Client: The target is holo-[acyl-carrier-protein] synthase from the Terrabacteria group, and the binder is a nanobody. Its three binding loops are CDR1, CDR2 and CDR3, and residues are numbered sequentially along each chain.
Target sequence: MIDGLGTDIIEIARIEAAMNRSPAFSKRLFTEAEVSYCSARGRPAQHFAGRFAAKEAVIKALGRAVPWREIEILNDERGKPVCTLHGKAREIAAGRRVLVSISHCETYSTAVAIALLEA
Starting nanobody, the first reference: DVQLVESGGGLVQAGGSLRVSCAASGRTSSIELMGWFRQAPGKEREFVAAIISSDGSTYYADSVKGRFTISRDSAKNTVYLQMNSLKPEDTAVYYCAAMQFLSSRPGLQEALVDYWGQGTQVTVSS

Predicted starting complex, target first:
Amino acid sequence: MIDGLGTDIIEIARIEAAMNRSPAFSKRLFTEAEVSYCSARGRPAQHFAGRFAAKEAVIKALGRAVPWREIEILNDERGKPVCTLHGKAREIAAGRRVLVSISHCETYSTAVAIALLEA
Amino acid sequence: DVQLVESGGGLVQAGGSLRVSCAASGRTSSIELMGWFRQAPGKEREFVAAIISSDGSTYYADSVKGRFTISRDSAKNTVYLQMNSLKPEDTAVYYCAAMQFLSSRPGLQEALVDYWGQGTQVTVSS
Repeated sequence: MIDGLGTDIIEIARIEAAMNRSPAFSKRLFTEAEVSYCSARGRPAQHFAGRFAAKEAVIKALGRAVPWREIEILNDERGKPVCTLHGKAREIAAGRRVLVSISHCETYSTAVAIALLEA
Repeated sequence: DVQLVESGGGLVQAGGSLRVSCAASGRTSSIELMGWFRQAPGKEREFVAAIISSDGSTYYADSVKGRFTISRDSAKNTVYLQMNSLKPEDTAVYYCAAMQFLSSRPGLQEALVDYWGQGTQVTVSS
């Protein structure tokens, strides 16, 4: 049963500018694994923006603020983004499974998150 | 970069009023949202109020709505928090905060704050 739904859209250029202005921006919001993955892509800012949008969507789907680094979005072997919740974020999820999907165009990244009650 | 300096904190009796201010200096044109968090002893820092630089829209925590007013003097790059009908539970260190871009979620998002002030103490005696 779907317990929550969230979506977000963000300009890639705004994320890139925030990262360039403040190196702490990336450090506060992304895990080391996420930074390593995104930085290795041909268009790093696009991938950072996708994860930003995904974390925003997850927060909206859960309905409560959670620590951003405890929402970890990494790709599985097929390239599908998978959300893993750690620490406080996992406690707030209270056993709900969170699914994410990320899409982008040249200028925007968008994401959807669904929080599922396990039956 | 950007520096935020709070002033105006102090001791006030319950029911009284106090105004705190936050002056921003440096590359202030990049700031899209400014406002206030507070932290009482032994508690987590919590959102209080925010104002959007471009259109002056304001956001308030439920606990302060109707009592606190945030305002901006764009010529001075200064944000004010007018606190009326103060209660002992309003006792906290008040932190100025600034964000470089708006989130789709309302108000100040602590994780997205780019710049913090050092805080000013507000003490409300009973």

Consultant: Every structure and every binding outcome we discuss is computed: a plausible estimate from a structure prediction model, with nothing measured at the bench.

Client: I'd be much obliged if you could tell me whether alanine 111 to methionine improves the nanobody's affinity for the target.

Consultant: No, predicted affinity drops sharply, and the reference stays as it is. Ala111 sits in CDR3, where its backbone hydrogen-bonds to the target's Arg28 and its small side chain rests against the target's Trp68. With methionine, the model finds no placement it trusts, so there are no new contacts to read. The longer side chain may simply be too big for this spot.

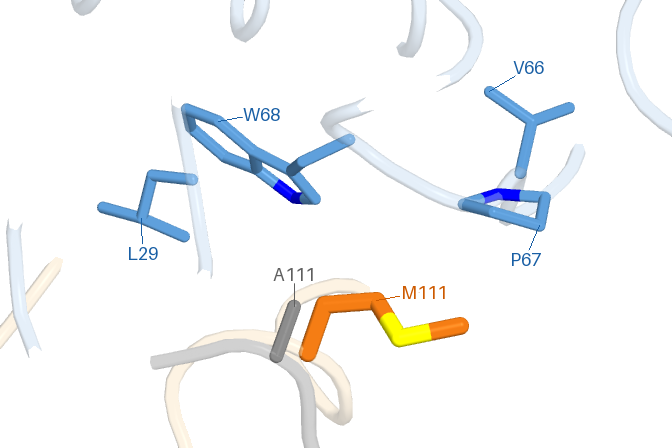
Close-up of alanine 111 to methionine, with the old side chain in gray, the new one in orange and target residues Leu29, Val66, Pro67 and Trp68 in blue. Each close-up shows one of several predicted models, with close polar atoms joined by dashes; the text counts only contacts that most of the models share.

Client: Next, a double swap: serine 30 to threonine with aspartate 114 to asparagine. Explain whether it gains or loses affinity against the reference.

Consultant: It loses affinity, by prediction, and neither swap is kept. In the reference, Ser30 of CDR1 lies against the target's Arg21, while Asp114 of CDR3 forms a salt bridge with the target's Arg28. The double variant has no reliable modelled pose. Asparagine is neutral, so losing the charge pair with Arg28 could contribute, but the swaps come together and the blame can't be divided.

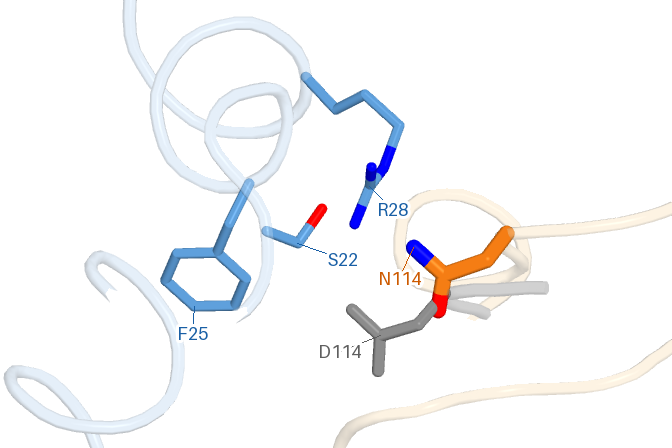
Close-up of aspartate 114 to asparagine, with target residues Ser22, Phe25 and Arg28.

Client: Predict the direction in which glutamate 32 to tryptophan plus phenylalanine 101 to valine shifts affinity.

Consultant: Downward, and the expected drop is large; the reference is unchanged. Glu32 in CDR1 pairs its charge with the target's Arg14. Phe101 in CDR3 packs on the target's Ile10, Arg14, Ile15 and Phe52. The model can't place the variant confidently. Valine is smaller than phenylalanine and tryptophan carries no charge, so either change could plausibly cost binding; this round doesn't separate them.

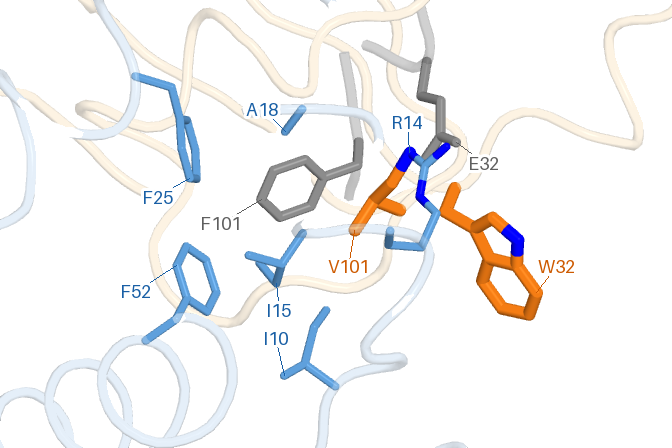
Close-up of phenylalanine 101 to valine and glutamate 32 to tryptophan, with target residues Ile10, Arg14, Ile15, Ala18, Phe25 and Phe52.

Client: I'm tempted to drop alanine 111 to aspartate from the panel. Would that mean missing a better binder?

Consultant: Yes, keep it; it is predicted to bind better, and Asp111 joins the reference. The backbone hydrogen bond to the target's Arg28 and the packing on Trp68 both survive. Aspartate adds a hydrogen bond to Trp68 and a contact with the target's Ala65. The gain probably comes from that added polar contact, and it outweighs some losses elsewhere: Gln100 lets go of the target's Arg21, and Leu112 of Phe52.

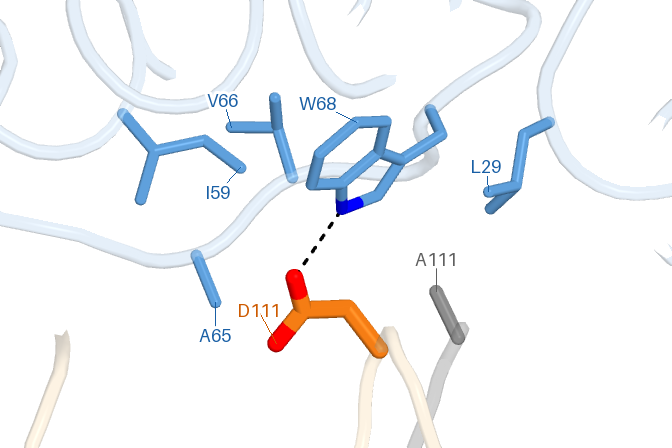
Close-up of alanine 111 to aspartate, with target residues Leu29, Ile59, Ala65, Val66 and Trp68.

Client: If you tried aspartate 114 to glutamine in the nanobody, what outcome for binding would you anticipate?

Consultant: A steep decline, according to the model, so Asp114 stays. Its salt bridge with the target's Arg28 disappears. Gln114 still lies against Arg28, but without a negative charge. That missing charge is the likeliest reason. Leu102 of CDR3 also loses its backbone hydrogen bond to the target's Arg14.

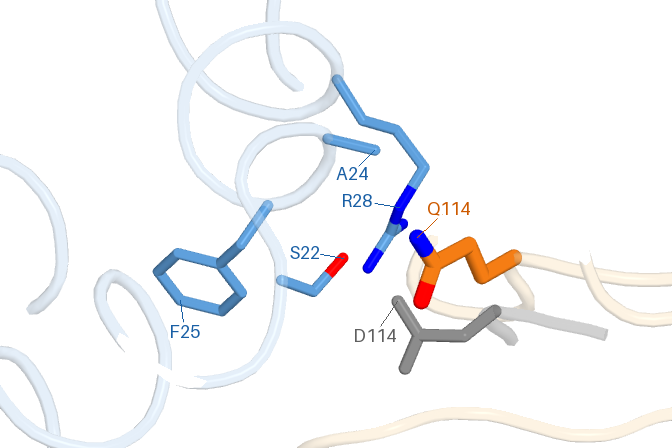
Close-up of aspartate 114 to glutamine, with target residues Ser22, Ala24, Phe25 and Arg28.

Client: Does serine 30 to aspartate, together with arginine 105 to leucine, hurt the nanobody's binding?

Consultant: No, it helps, by prediction, and both swaps enter the reference. Ser30 has only a marginal contact with the target's Arg21; Asp30 forms a salt bridge with it. In CDR3, Arg105 has a salt bridge with the target's Glu56 and packs on Ile59 and Lys60. Leu105 gives up the charge pair and packs on Ile59, Arg64 and Ala65. The new charge pair at position 30 may help, though the two swaps can't be credited separately.

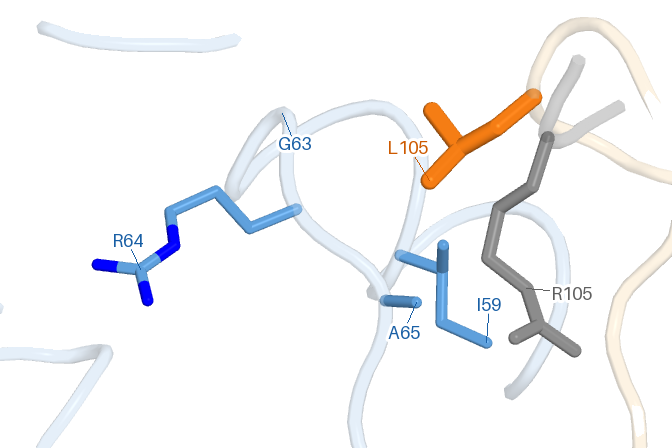
Close-up of arginine 105 to leucine, the old binder laid onto the new pose, with target residues Ile59, Gly63, Arg64 and Ala65.

Client: I'd be glad to know whether leucine 112 to histidine improves affinity.

Consultant: No, predicted affinity falls heavily, and Leu112 remains. This CDR3 leucine packs on the target's Leu29, Phe52 and Trp68. His112 keeps only Trp68 and gains a hydrogen bond to the backbone of the target's Val66. Ser104 also loses its hydrogen bonds to Glu56. A more polar side chain seems a poor replacement for leucine's greasy contacts.

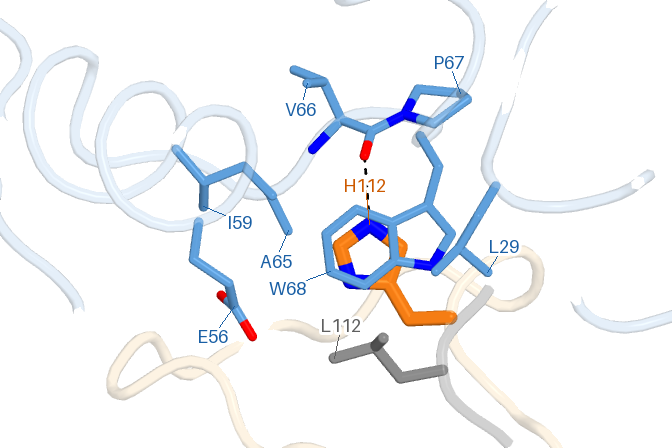
Close-up of leucine 112 to histidine, with target residues Leu29, Glu56, Ile59, Ala65, Val66, Pro67 and Trp68.

Client: Explain whether glutamine 100 to tryptophan with serine 104 to tryptophan gains or loses affinity against the reference.

Consultant: Neither; predicted affinity is about the same, so the reference is left alone. Both residues are in CDR3. Trp100 keeps the backbone hydrogen bond to the target's Arg14 but trades a side-chain hydrogen bond to Arg21 for packing on Ala18 and Arg21. Trp104 keeps its backbone hydrogen bond to Glu56, loses Ser104's side-chain ones, and packs on Ile59, Lys60 and Gly63. Leu105 is displaced from its packing. Gains and losses appear to balance.

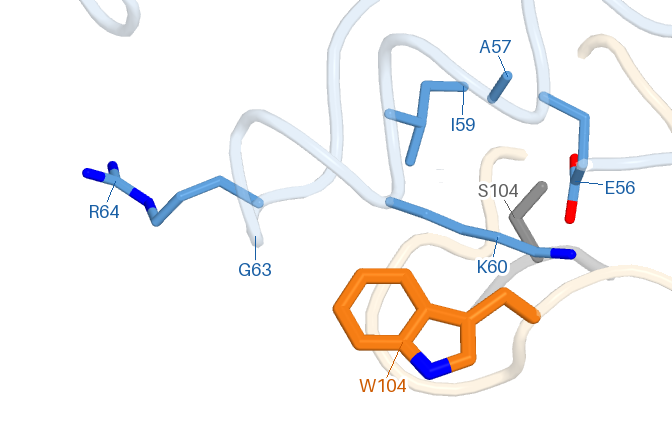
Close-up of serine 104 to tryptophan, with target residues Glu56, Ala57, Ile59, Lys60, Gly63 and Arg64.

Client: Predict the direction for serine 103 to alanine plus aspartate 114 to glutamine.

Consultant: Downward, with a large expected loss, and neither swap is carried forward. In this reference, Ser103 of CDR3 only grazes the target's Glu56, whereas Asp114 holds its salt bridge with Arg28. The variant gets no dependable pose. Losing the charge at 114 is a plausible cause, since that swap alone is also predicted to do badly, but the contribution of Ala103 stays unknown.

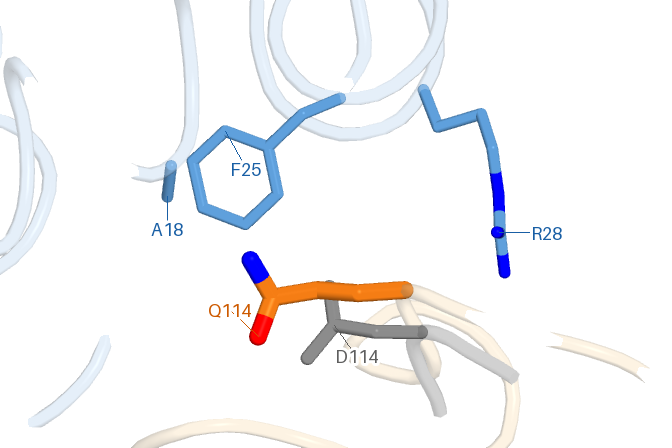
Close-up of aspartate 114 to glutamine, with target residues Ala18, Phe25 and Arg28.

Client: Should I drop glutamate 32 to glutamine with isoleucine 52 to arginine, or would I miss a better binder?

Consultant: Keep it; the pair is predicted to bind better, and both swaps join the reference. The contacts don't explain why. Gln32 gives up Glu32's salt bridge with the target's Arg14, and residue 52, in CDR2, has no steady target contact before or after. Asp30 even loses its salt bridge with Arg21. Elsewhere, Leu102 gains a backbone hydrogen bond to Arg14, Ser103 a hydrogen bond to Glu56 and Ser104 one to Asp8. Which swap matters is open.

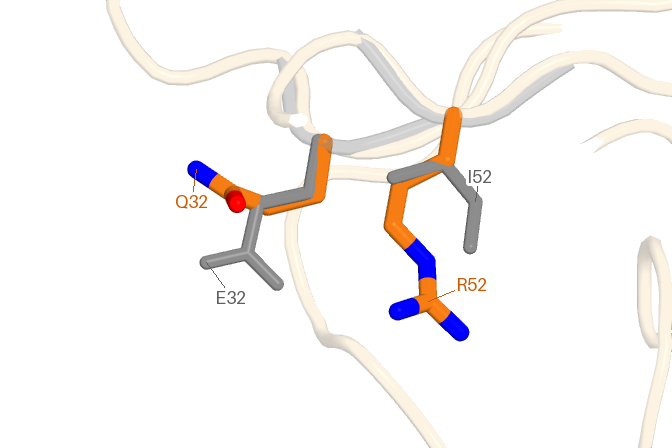
Close-up of glutamate 32 to glutamine and isoleucine 52 to arginine, the old binder laid onto the new pose, with no target residue close enough to be drawn.

Client: If you tried serine 103 to arginine and leucine 105 to phenylalanine, what would you anticipate?

Consultant: A marked decline in predicted binding, so the reference holds. Arg103 replaces a hydrogen bond to the target's Glu56 with a salt bridge to Asp8, a hydrogen bond to the backbone of Ile9 and packing on Asp8, Phe52 and Glu56. Phe105 stays on Ile59 but moves from Glu56 and Lys60 to Gly63, Arg64 and Ala65. Despite these new contacts, Ser104 loses its hydrogen bonds to Asp8 and Lys60, which may be part of the cost.

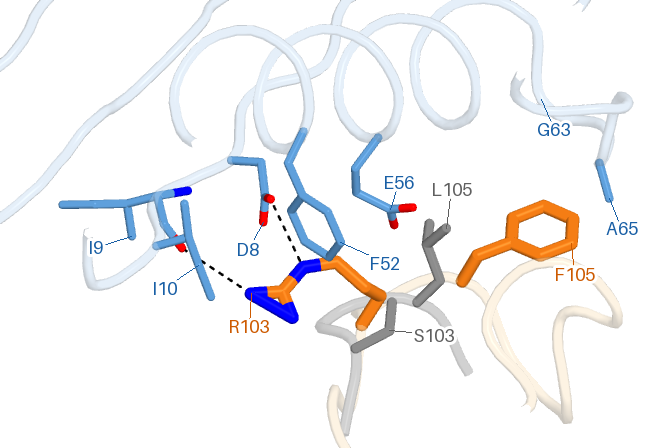
Close-up of leucine 105 to phenylalanine and serine 103 to arginine, with target residues Asp8, Ile9, Ile10, Phe52, Glu56, Gly63 and Ala65.

Client: Does leucine 112 to glutamate hurt binding?

Consultant: Yes, badly, by prediction, and Leu112 stays. In the current reference it packs on the target's Phe25, Leu29, Phe52 and Trp68. The glutamate variant has no pose the model is sure of. A negative charge is probably unwelcome among those mostly hydrophobic neighbours.

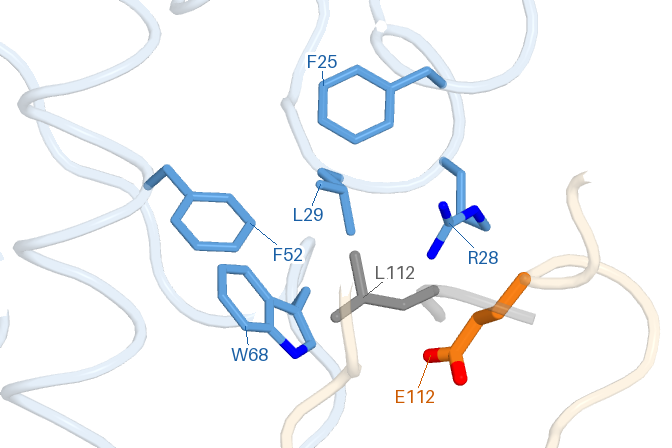
Close-up of leucine 112 to glutamate, with target residues Phe25, Arg28, Leu29, Phe52 and Trp68.

Client: Can you tell me whether phenylalanine 101 to tyrosine with serine 103 to aspartate improves affinity?

Consultant: No, predicted affinity drops a long way, and neither swap is adopted. Tyr101 still packs on the target's Ile10, Arg14, Ile15 and Phe52, but loses Phe101's contacts with Ala18 and Phe25. Asp103 loses Ser103's hydrogen bond to Glu56 and puts a second negative charge beside it. That repulsion likely hurts, though this pair alone can't show how much is due to Tyr101.

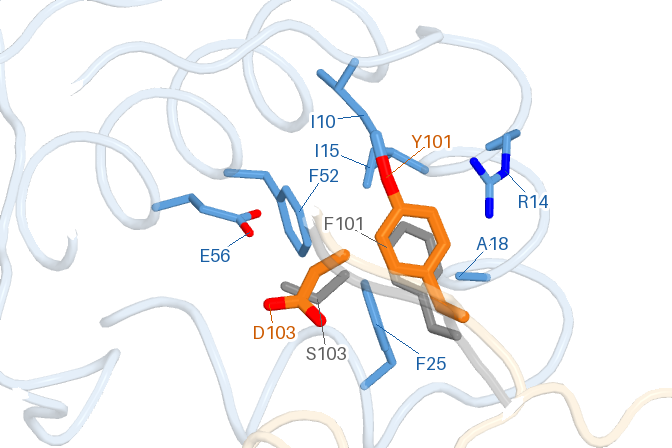
Close-up of phenylalanine 101 to tyrosine and serine 103 to aspartate, with target residues Ile10, Arg14, Ile15, Ala18, Phe25, Phe52 and Glu56.

Client: Explain whether leucine 105 to tyrosine plus aspartate 111 to phenylalanine gains or loses affinity.

Consultant: It loses a great deal of predicted affinity, so Leu105 and Asp111 remain. Leu105 packs on the target's Glu56, Ile59 and Lys60. Asp111 hydrogen-bonds to the backbone of Trp68, packs on it, and bonds through its own backbone to Arg28. The variant has no trustworthy pose. Phenylalanine can't replace aspartate's side-chain hydrogen bond, which may matter, but the two swaps aren't separated.

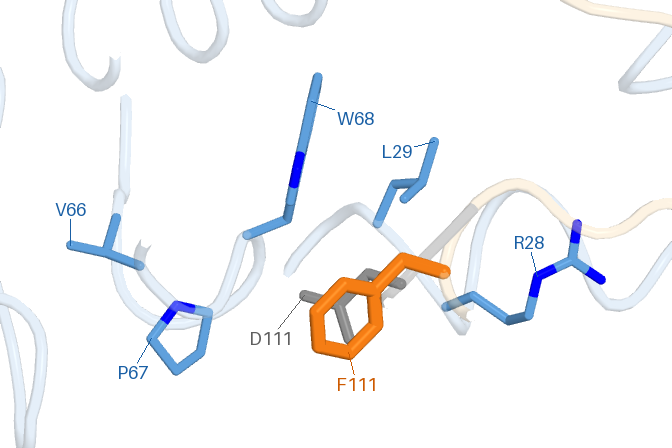
Close-up of aspartate 111 to phenylalanine, with target residues Arg28, Leu29, Val66, Pro67 and Trp68.

Client: Now phenylalanine 101 to tyrosine by itself. Which way does affinity shift?

Consultant: Downward, and by a large predicted margin; Phe101 stays. Tyr101 gains hydrogen bonds to the target's Asp8 and Glu56 but loses packing on Ile15, Ala18 and Phe25, and the nanobody settles into a different pose. The added hydroxyl seems to draw the side chain towards polar partners at the expense of hydrophobic ones.

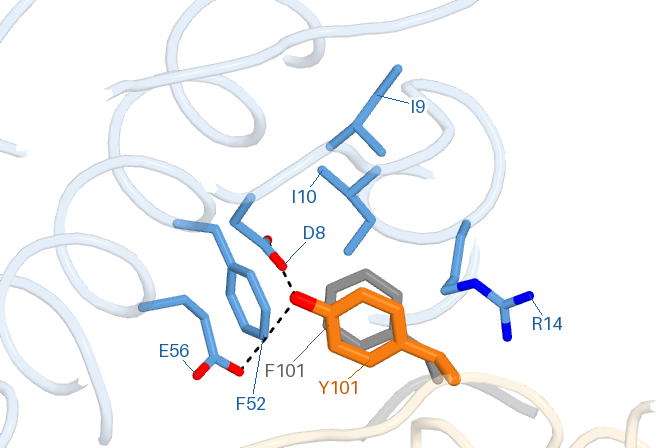
Close-up of phenylalanine 101 to tyrosine, the old binder laid onto the new pose, with target residues Asp8, Ile9, Ile10, Arg14, Phe52 and Glu56.

Client: I'm inclined to drop glutamine 100 to glutamate with serine 104 to phenylalanine. Would I lose a better binder?

Consultant: No, drop it; predicted binding declines severely, and the reference stands. Glu100 does form a salt bridge with the target's Arg21, in place of Gln100's hydrogen bond. Phe104, however, loses Ser104's hydrogen bonds to Asp8, Glu56 and Lys60 and has only slight contact with the first two. Those lost polar contacts are a likely cause, although the swaps are tested only as a pair.

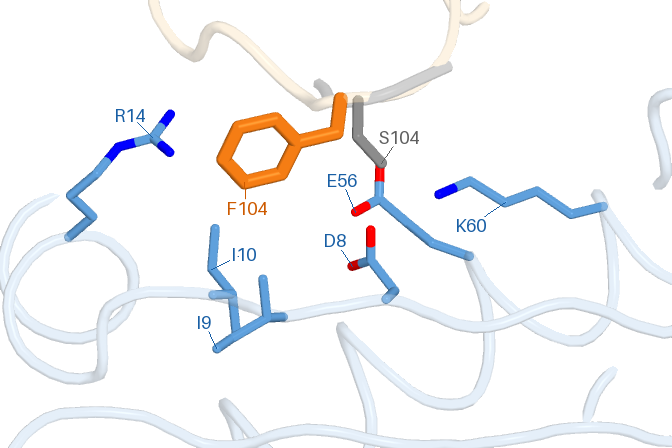
Close-up of serine 104 to phenylalanine, with target residues Asp8, Ile9, Ile10, Arg14, Glu56 and Lys60.

Client: With the reference changed since we last looked, what would you anticipate for aspartate 114 to glutamine alone?

Consultant: A large predicted decline again, so Asp114 is retained. This time Gln114 has no steady contact with the target at all, and the salt bridge with Arg28 is gone. The loss of charge remains the simplest explanation.

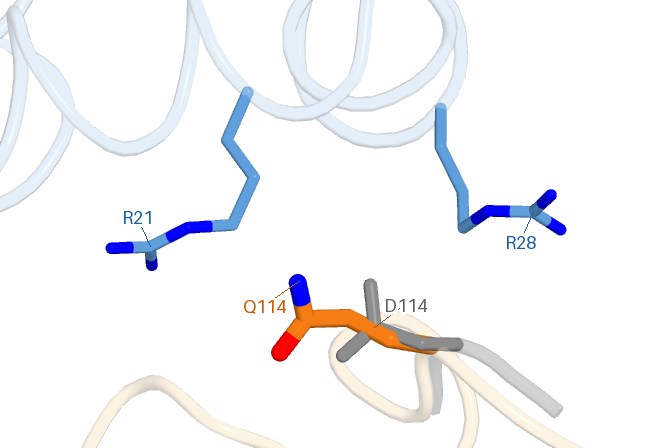
Close-up of aspartate 114 to glutamine, with target residues Arg21 and Arg28.

Client: Does leucine 102 to tyrosine with serine 104 to glutamine hurt binding?

Consultant: Yes, the model expects weaker binding, and neither swap is taken up. Tyr102 keeps the backbone hydrogen bond to the target's Arg14. Gln104 keeps a hydrogen bond to Lys60 and gains one to the backbone of Ile9, but loses those to Asp8 and Glu56. Those losses may explain the decline, with the effect of Tyr102 unresolved.

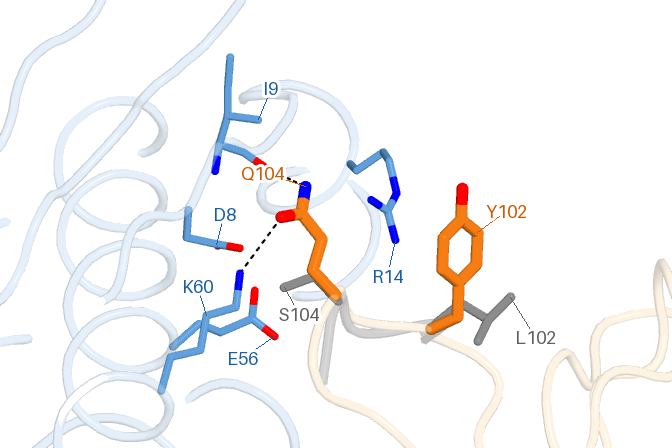
Close-up of serine 104 to glutamine and leucine 102 to tyrosine, with target residues Asp8, Ile9, Arg14, Glu56 and Lys60.

Client: Which design is the overall best, then?

Consultant: The reference as it now stands, with Asp30, Gln32, Arg52, Leu105 and Asp111. It is predicted to bind far better than the starting nanobody, and its modelled interface is confident.
Final nanobody: DVQLVESGGGLVQAGGSLRVSCAASGRTSDIQLMGWFRQAPGKEREFVAAIRSSDGSTYYADSVKGRFTISRDSAKNTVYLQMNSLKPEDTAVYYCAAMQFLSSLPGLQEDLVDYWGQGTQVTVSS

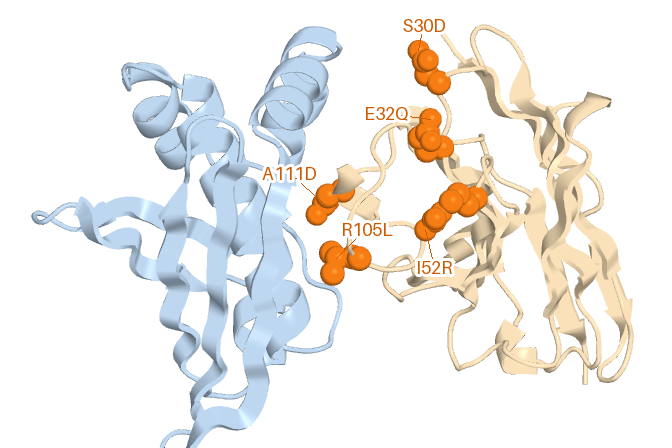
The whole final complex, with the target in pale blue, the binder in pale orange and the side chains that differ from the start as orange spheres.

Client: So what does this target want from a binder?

Consultant: The predictions favor a CDR3 that combines a greasy core with well-placed polar and charged contacts. Position 101 wants phenylalanine, against the target's Ile10, Ile15, Ala18, Phe25 and Phe52; tyrosine alone is predicted to be much worse, and valine fails in a pair. Position 112 wants leucine, over Phe25, Leu29, Phe52 and Trp68; histidine and glutamate both fare badly.

Position 114 wants a negative charge facing the target's Arg28. Glutamine does poorly there every time, alone or paired, and asparagine does poorly in its one pairing. Position 111 favors aspartate, which can hydrogen-bond to Trp68; methionine is predicted to be much worse, and phenylalanine fails alongside another swap.

Other lessons are softer, because the swaps come in pairs. Serine at 103 and 104 suits the polar patch of Asp8, Glu56 and Lys60. At 103, alanine, arginine and aspartate all appear in losing pairs, and a negative charge beside Glu56 looks especially risky. At 104, phenylalanine and glutamine are in losing pairs, yet tryptophan at both 100 and 104 is predicted to be neutral, so bulk alone isn't ruled out. Leucine at 105 arrives in a winning pair, while phenylalanine and tyrosine there appear in losing ones.

Asp30, Gln32 and Arg52 are worth keeping together with the rest, but their individual value is unproven, and the final contacts don't account for it. Above all, the predictions favor protecting Phe101, Leu112 and Asp114 before changing anything around them.